Scientist: The target is an anti-sigma factor antagonist from Streptomyces: MIPIRFQLGVSVQPDATVVTVAGELDMTTCPSITQATDTLALKGQTLALDLSAVTHMDSSGLNMLLTLRNRARAEHGELHLRGVPRQPLRVLDLTGTRSLFTLRPCLTP

The starting antibody Fv, numbered sequentially along each chain, is: VH: QVQLVQSGAEVKKPGASVKVSCKASGYTFSSYPVHWVRQAPGQGLEWMGYIFTGLGFIKYNEKFKGKATMTSDTSASTAYMELSSLRSDDTAVYYCARLDFKDFSFDYWGQGTTVTVSS VL: DIVMTQSPSTLSASVGDRVTITCKASQSIDDYLAWYQQKPGKAPKLLISDASKLQSGVPSRFSGSGSGTEFTLTISSLQPDDFATYFCQQDDSLPWTFGQGTKLEIK

Computed backbone of the complex, before any changes:
Amino acid sequence: MIPIRFQLGVSVQPDATVVTVAGELDMTTCPSITQATDTLALKGQTLALDLSAVTHMDSSGLNMLLTLRNRARAEHGELHLRGVPRQPLRVLDLTGTRSLFTLRPCLTP
Amino acid sequence: QVQLVQSGAEVKKPGASVKVSCKASGYTFSSYPVHWVRQAPGQGLEWMGYIFTGLGFIKYNEKFKGKATMTSDTSASTAYMELSSLRSDDTAVYYCARLDFKDFSFDYWGQGTTVTVSS
Amino acid sequence: DIVMTQSPSTLSASVGDRVTITCKASQSIDDYLAWYQQKPGKAPKLLISDASKLQSGVPSRFSGSGSGTEFTLTISSLQPDDFATYFCQQDDSLPWTFGQGTKLEIK
Repeated sequence: MIPIRFQLGVSVQPDATVVTVAGELDMTTCPSITQATDTLALKGQTLALDLSAVTHMDSSGLNMLLTLRNRARAEHGELHLRGVPRQPLRVLDLTGTRSLFTLRPCLTP
Repeated sequence: QVQLVQSGAEVKKPGASVKVSCKASGYTFSSYPVHWVRQAPGQGLEWMGYIFTGLGFIKYNEKFKGKATMTSDTSASTAYMELSSLRSDDTAVYYCARLDFKDFSFDYWGQGTTVTVSS
Repeated sequence: DIVMTQSPSTLSASVGDRVTITCKASQSIDDYLAWYQQKPGKAPKLLISDASKLQSGVPSRFSGSGSGTEFTLTISSLQPDDFATYFCQQDDSLPWTFGQGTKLEIK
């Protein structure tokens, strides 16, 4: 099976800006996600990361999520993680950081 | 390609301390935690804890809190474990291992460091 | 702590035999179980993760099954290289724990 290539999409919706990520969250891909989110104003807004197509997260991926969560709190916005797959969820559990994030299912209408 | 090379065998007296090193190569050290596992002579394997080498998270098996201290030097791609106040029942082979996040399993192990504590 | 209990402690078998090693967990661990092979003087080698996922480079005669509290490692046709000690390990809950080991010996 061909591995999922890294993909990144941004969709502005009424209730949130949704950033959709596919592939791996590692030191080669996280800068692209950070660059996309750096352009977003988070005050009073929800930033939702749709992680449902993420196949793998390592320590760099976790660091990027923690940094983004801290930024959202500092700007008085919210970070939601949507559709977190099994592997990234286990990274959060292993490190005891799961409770720091707002976890949501992937929303369908 | 991925390799974990540990420091050599140590013979110590009770009450001494020892510091075991685990030098990594062939992968991005800060992207994978290093775990420590011990094996007493003729015994099974015992998980001691981990260090997230890039993030600095450390978890100890409660059994080894106060006995083991885990540190790392990211610039040297090396993890360390220091055992203090050694007793004869600390005699064991000590392994470092890399956690593979894809499978949450130890895909590469160091060769082991034998620590012998004799009075 | 989750206690992992392996059986048998020692297994004698001949080349070509089908062998099965059992691992029981003291509470449900879903499929969060790995199998390791260890030869004397060597570090353990990962064979199987997630109860049944065969690792790259591991011969297909090795297979794993089970979920919840009971797990098996099966070698379908024993080869000379397979005489070693085998450990199961749960990665469901910290502290991660290993079974006591099963020594597979030549008959």

Colleague: All structures and binding effects here are computed from models rather than measured.

Scientist: What happens with heavy F104D/light D91Q, in CDR-H3 and CDR-L3?

Colleague: Predicted affinity is far lower. In the starting design, heavy F104 rests against target R90, V91 and L94, while light D91 holds target R90 through a salt bridge and a backbone hydrogen bond. The variant cannot be placed reliably on the target. Losing either the ring or the light-chain charge could be responsible, and the starting design remains the current lead.

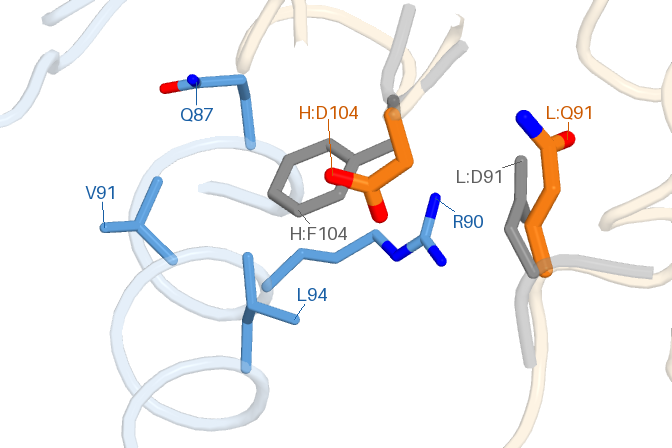
Heavy F104D/light D91Q is overlaid on the earlier pose beside target Q87, R90, V91 and L94, with old side chains gray, new ones orange and target residues blue. Here and below, any dashes link polar atoms that lie close in one sampled model; the text counts only contacts that most of the models share.

Scientist: And heavy F101W, in CDR-H3?

Colleague: It is predicted to bind more tightly and becomes the current lead. Tryptophan keeps the packing against target D58 and V91 and the backbone hydrogen bond to target Q87, and also reaches target L94. The larger ring probably covers more of that helix's nonpolar face, although heavy F52 loses touch with target T95.

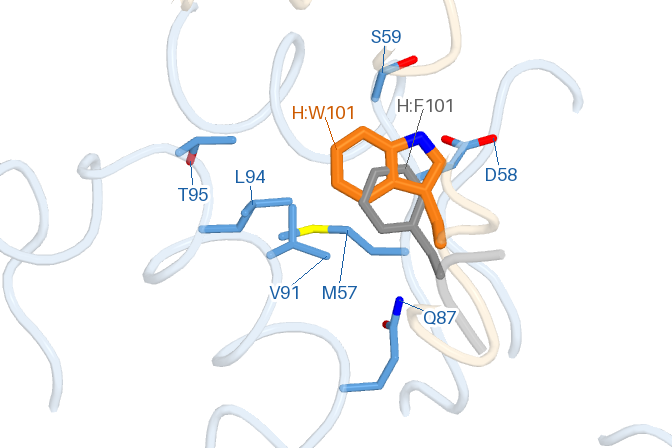
Heavy F101W is shown with target D58, Q87, V91 and L94.

Scientist: What does light D91W do?

Colleague: That swap is computed to be strongly unfavorable, so it is dropped. No dependable binding geometry emerges. Tryptophan cannot replace the aspartate's salt bridge to target R90, and since this is the only swap, it suggests the position needs negative charge, a compact side chain or both.

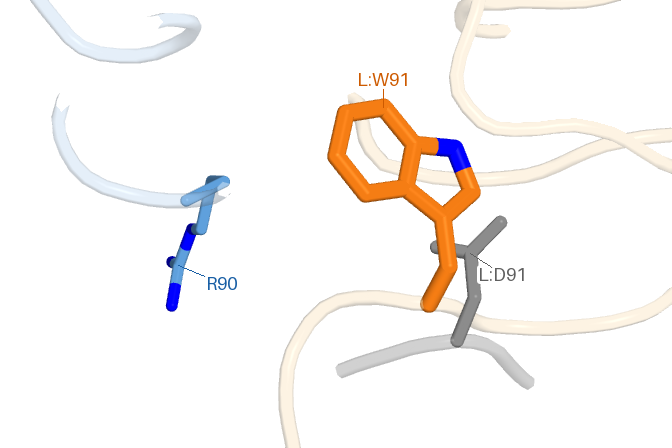
Light D91W appears beside target R90.

Scientist: How about heavy S31K/F104S, in CDR-H1 and CDR-H3?

Colleague: The variant is predicted to bind far more weakly and is discarded. Heavy S31 had a backbone hydrogen bond to target S59, and heavy F104 covered target R90, V91 and L94, but the new contacts are too uncertain to describe. Both variants lacking that phenylalanine fare badly, which hints that the ring matters, though neither isolates it.

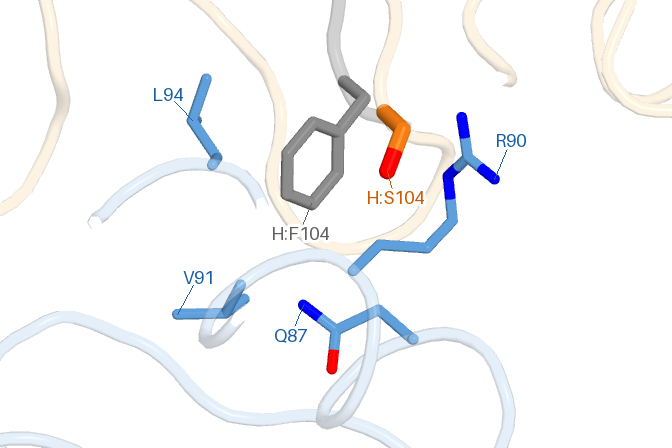
Heavy F104S is drawn with target Q87, R90, V91 and L94.

Scientist: What about heavy F57L, in CDR-H2?

Colleague: Predicted affinity is higher, and the swap joins the current lead. Phenylalanine touched target T95 and T97, whereas leucine touches only T95. Meanwhile heavy W101 gains target T95 and heavy L55 loses target N63. Neighboring side chains may settle more comfortably, but the contacts do not clearly explain the gain.

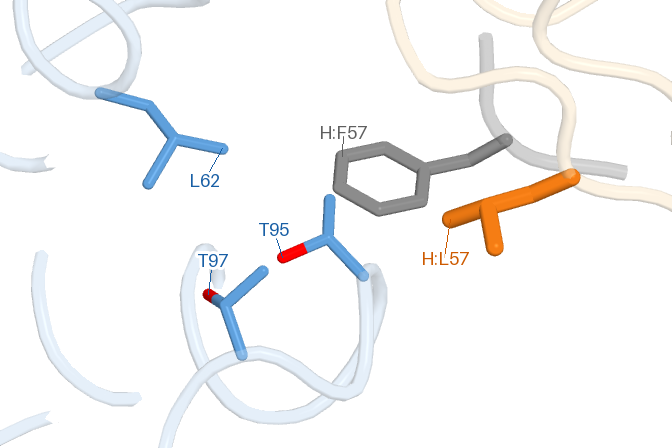
Heavy F57L is shown near target L62, T95 and T97.

Scientist: How does heavy F29L/K102R, in CDR-H1 and CDR-H3, fare?

Colleague: The pair is computed to be favorable, and both swaps carry forward. Heavy K102 paired with target E24 at the start, but by now only leans on target H56. Arginine keeps that packing, restores the salt bridge and hydrogen-bonds to the histidine, as its broad guanidinium group can serve several partners. Heavy position 29 has no consistent target contact with either residue, so arginine is the likelier contributor, though the two are not separated.

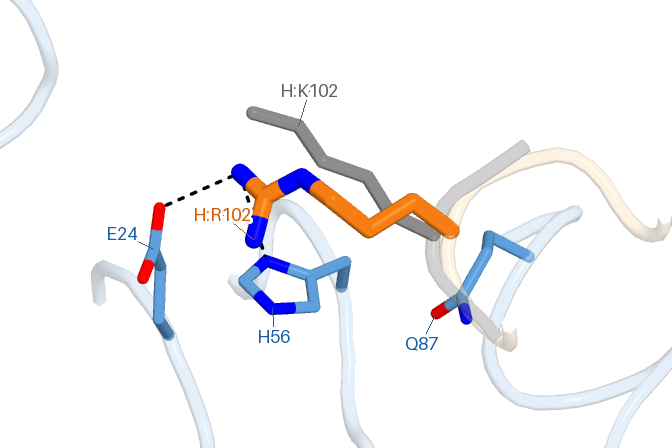
Heavy K102R appears with target E24, H56 and Q87.

Scientist: And heavy L55S, in CDR-H2?

Colleague: It is predicted to bind more weakly, so leucine stays. Serine trades packing against target L66 and T95 for a hydrogen bond to that threonine's backbone. Heavy F104 also gains target Q87, while heavy W101 loses target S59. The new bond apparently does not repay the lost nonpolar contact, perhaps because water competes for it.

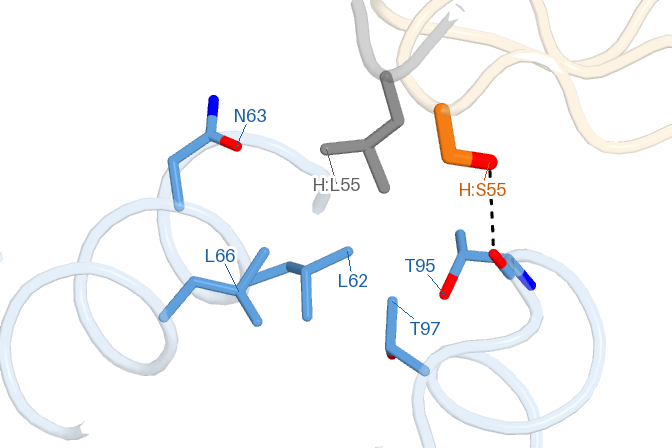
Heavy L55S is drawn among target L62, N63, L66, T95 and T97.

Scientist: What comes of heavy R102L?

Colleague: Predicted affinity is lower, and the current lead stands. Leucine still lies against target H56, but can neither hydrogen-bond to it nor pair with target E24. Heavy L55 picks up target L62, yet packing seems a poor substitute for those polar bonds.

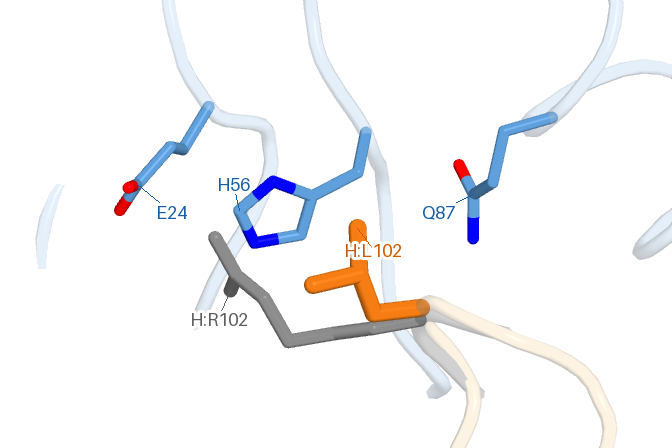
Heavy R102L is shown with target E24, H56 and Q87.

Scientist: What about heavy S31D?

Colleague: Predicted binding is essentially unchanged, and serine is retained. The hydrogen bond to target S59 uses this residue's backbone, so aspartate makes it too, which probably explains the tolerance. Heavy L55 again adds target L62, without evident benefit.

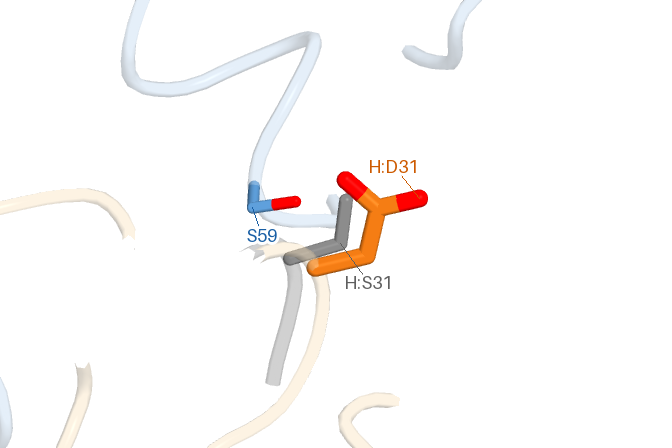
Heavy S31D appears beside target S59.

Scientist: And heavy L57Y?

Colleague: That is computed to be about neutral, so it is not adopted. Tyrosine extends from target T95 to L94 and G96, and heavy F104 gains target Q87, but heavy L55 loses target T95 and heavy W101 loses target S59. Light D30 and D92 also replace light D31 as partners of target R86. The gains and losses may simply cancel.

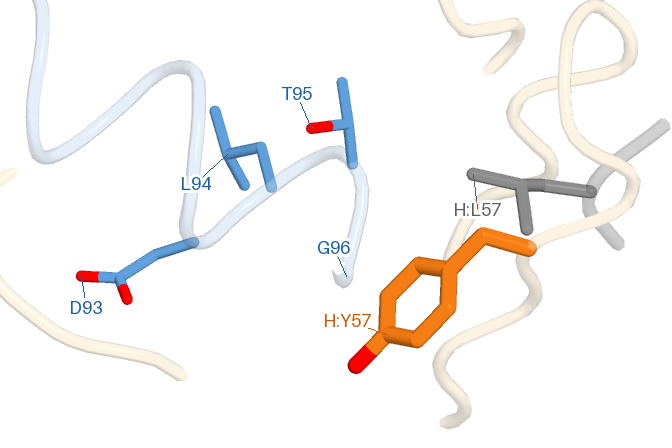
Heavy L57Y is drawn with target D93, L94, T95 and G96.

Scientist: What does light D31L/Y32K do in CDR-L1?

Colleague: It lowers predicted affinity and is set aside. Light D31 formed a salt bridge with target R86, while light Y32 hydrogen-bonded to that arginine and lay against both it and target R90. Now leucine only grazes target R86, and lysine contacts only target R90. Light D50 gains a salt bridge to the latter, but light D91 loses its backbone bond there. Releasing target R86 and putting a positive charge near two arginines are both plausible costs.

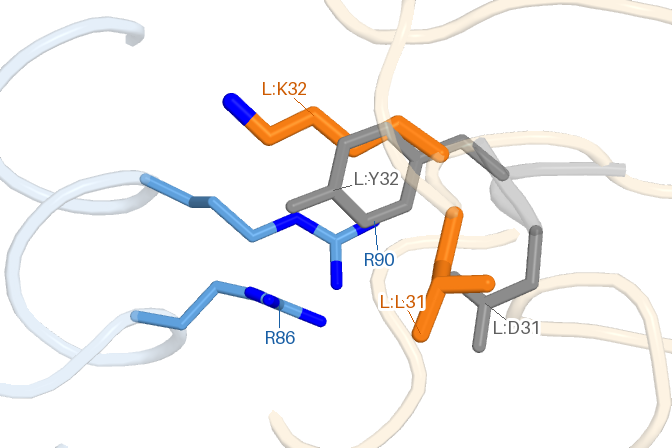
Light D31L/Y32K is shown with target R86 and R90.

Scientist: How does heavy R102S compare?

Colleague: The variant is predicted to bind more weakly, so arginine remains. Serine keeps a hydrogen bond to target H56, but gives up the packing there and the salt bridge to target E24. Taken with the leucine result, this suggests that neither packing nor hydrogen bonding alone matches arginine's combination of both with charge.

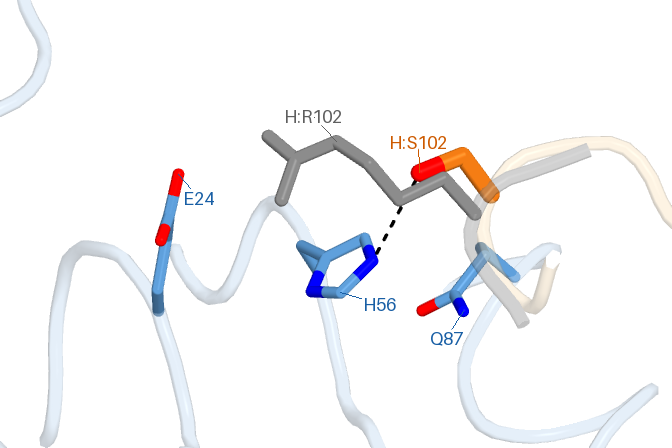
Heavy R102S appears near target E24, H56 and Q87.

Scientist: What about heavy P33L/V34L/L57I, across CDR-H1 and CDR-H2?

Colleague: Predicted affinity is higher, making this the current lead. Heavy P33 had no lasting target contact, whereas leucine meets target L94, as heavy L99 and light L94 now do too. Heavy W101 loses that contact. Heavy position 34 still makes no steady contact, heavy I57 keeps target T95, and heavy L55 shifts from target T95 to L62. Fuller burial of target L94 may be the reason, but no single swap can take the credit.

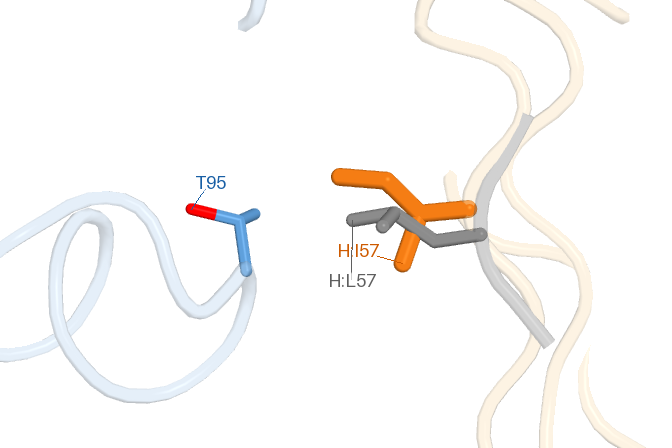
Heavy L57I is drawn beside target T95.

Scientist: And light D92Y, in CDR-L3?

Colleague: Predicted affinity hardly moves, and the swap is not kept. Aspartate only brushes target R90, and tyrosine finds no regular partner, so the position looks peripheral. Heavy L99 loses target L94 and heavy R102 loses its hydrogen bond to target H56, at no apparent cost.

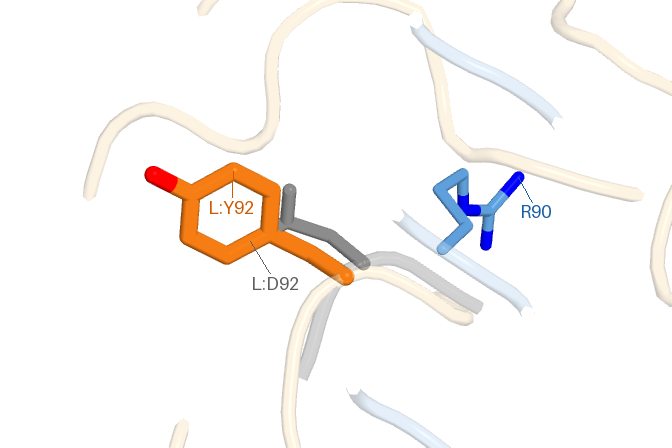
Light D92Y is shown with target R90.

Scientist: What happens with light D31E?

Colleague: It is predicted to bind about as tightly, leaving the current lead in place. Glutamate preserves the salt bridge to target R86, so charge seems to count for more here than exact length.

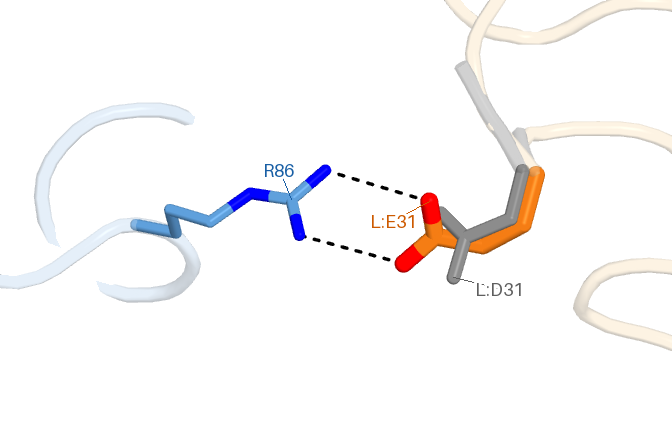
Light D31E appears beside target R86.

Scientist: How about light W96N, in CDR-L3?

Colleague: The swap is computed to be roughly neutral, and tryptophan stays. Asparagine gives up the contact with target L94, heavy Y50 stops packing there too, and heavy R102 loses its hydrogen bond to target H56. The contacts do not explain why this costs so little.

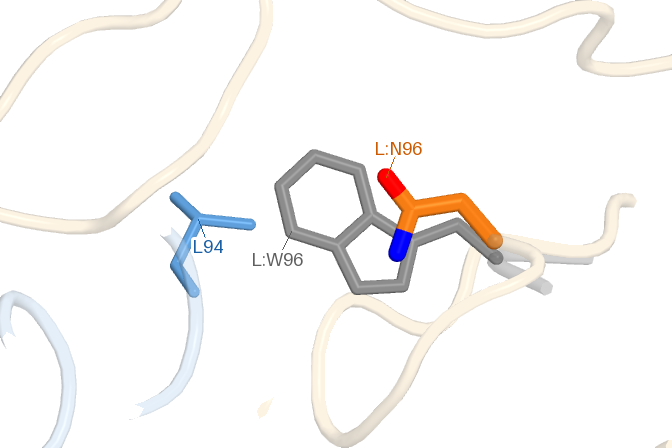
Light W96N is drawn with target L94.

Scientist: And heavy R102N/light W96L?

Colleague: Predicted affinity is lower, so neither is kept. Heavy N102 hydrogen-bonds to target H56 but loses the packing there and the salt bridge to target E24. Light L96 lacks tryptophan's contact with target L94, and heavy L33 and Y50 stop packing there as well, although light D50 gains a salt bridge to target R86. The earlier single swaps point to the missing arginine as the likelier cause, without excluding a cost from the leucine.

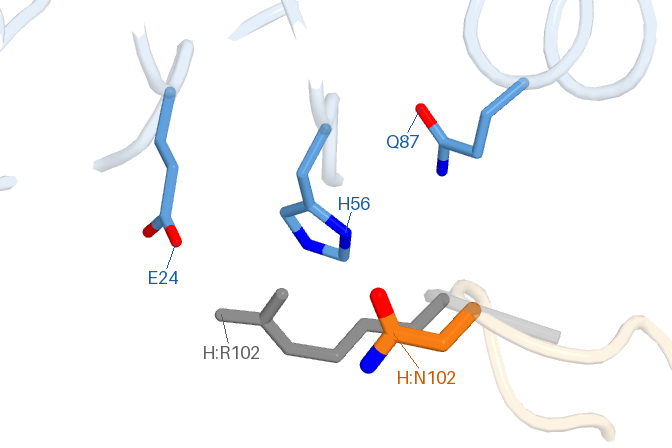
Heavy R102N is shown with target E24, H56 and Q87.

Scientist: Which design comes out best overall?

Colleague: Heavy F29L/P33L/V34L/F57I/F101W/K102R, with the light chain unchanged, is predicted to bind far more tightly than the start, with a confidently modelled interface. Its sequence is: VH: QVQLVQSGAEVKKPGASVKVSCKASGYTLSSYLLHWVRQAPGQGLEWMGYIFTGLGIIKYNEKFKGKATMTSDTSASTAYMELSSLRSDDTAVYYCARLDWRDFSFDYWGQGTTVTVSS VL: DIVMTQSPSTLSASVGDRVTITCKASQSIDDYLAWYQQKPGKAPKLLISDASKLQSGVPSRFSGSGSGTEFTLTISSLQPDDFATYFCQQDDSLPWTFGQGTKLEIK

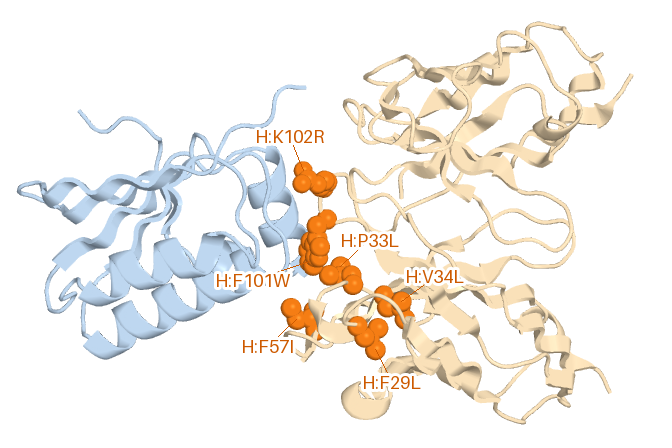
The whole final complex shows the target in pale blue, the binder in pale orange and side chains that differ from the start as orange spheres.

Scientist: So what does this target want from a binder?

Colleague: The predictions favor nonpolar cover over the helix bearing target V91, L94 and T95. Tryptophan at heavy 101 and probably phenylalanine at heavy 104 are central, surrounded by heavy L33, Y50 and F52 and a leucine or isoleucine at heavy 57. Leucine at heavy 55 suits the neighboring helix at target L62 and L66.

Around that patch, they favor complementary charges: arginine at heavy 102 for target E24 and H56, aspartate at light 91 for target R90, and an acidic residue at light 31 alongside light Y32 for target R86. Heavy 31 and light 92 and 96 each tolerate the single swap tried.

The predictions argue against serine at heavy 55, shorter neutral residues at heavy 102 and a bulky neutral one at light 91. With less certainty, because those swaps came in pairs, they also disfavor small polar residues at heavy 104 and making CDR-L1 more positive beside the target's arginines.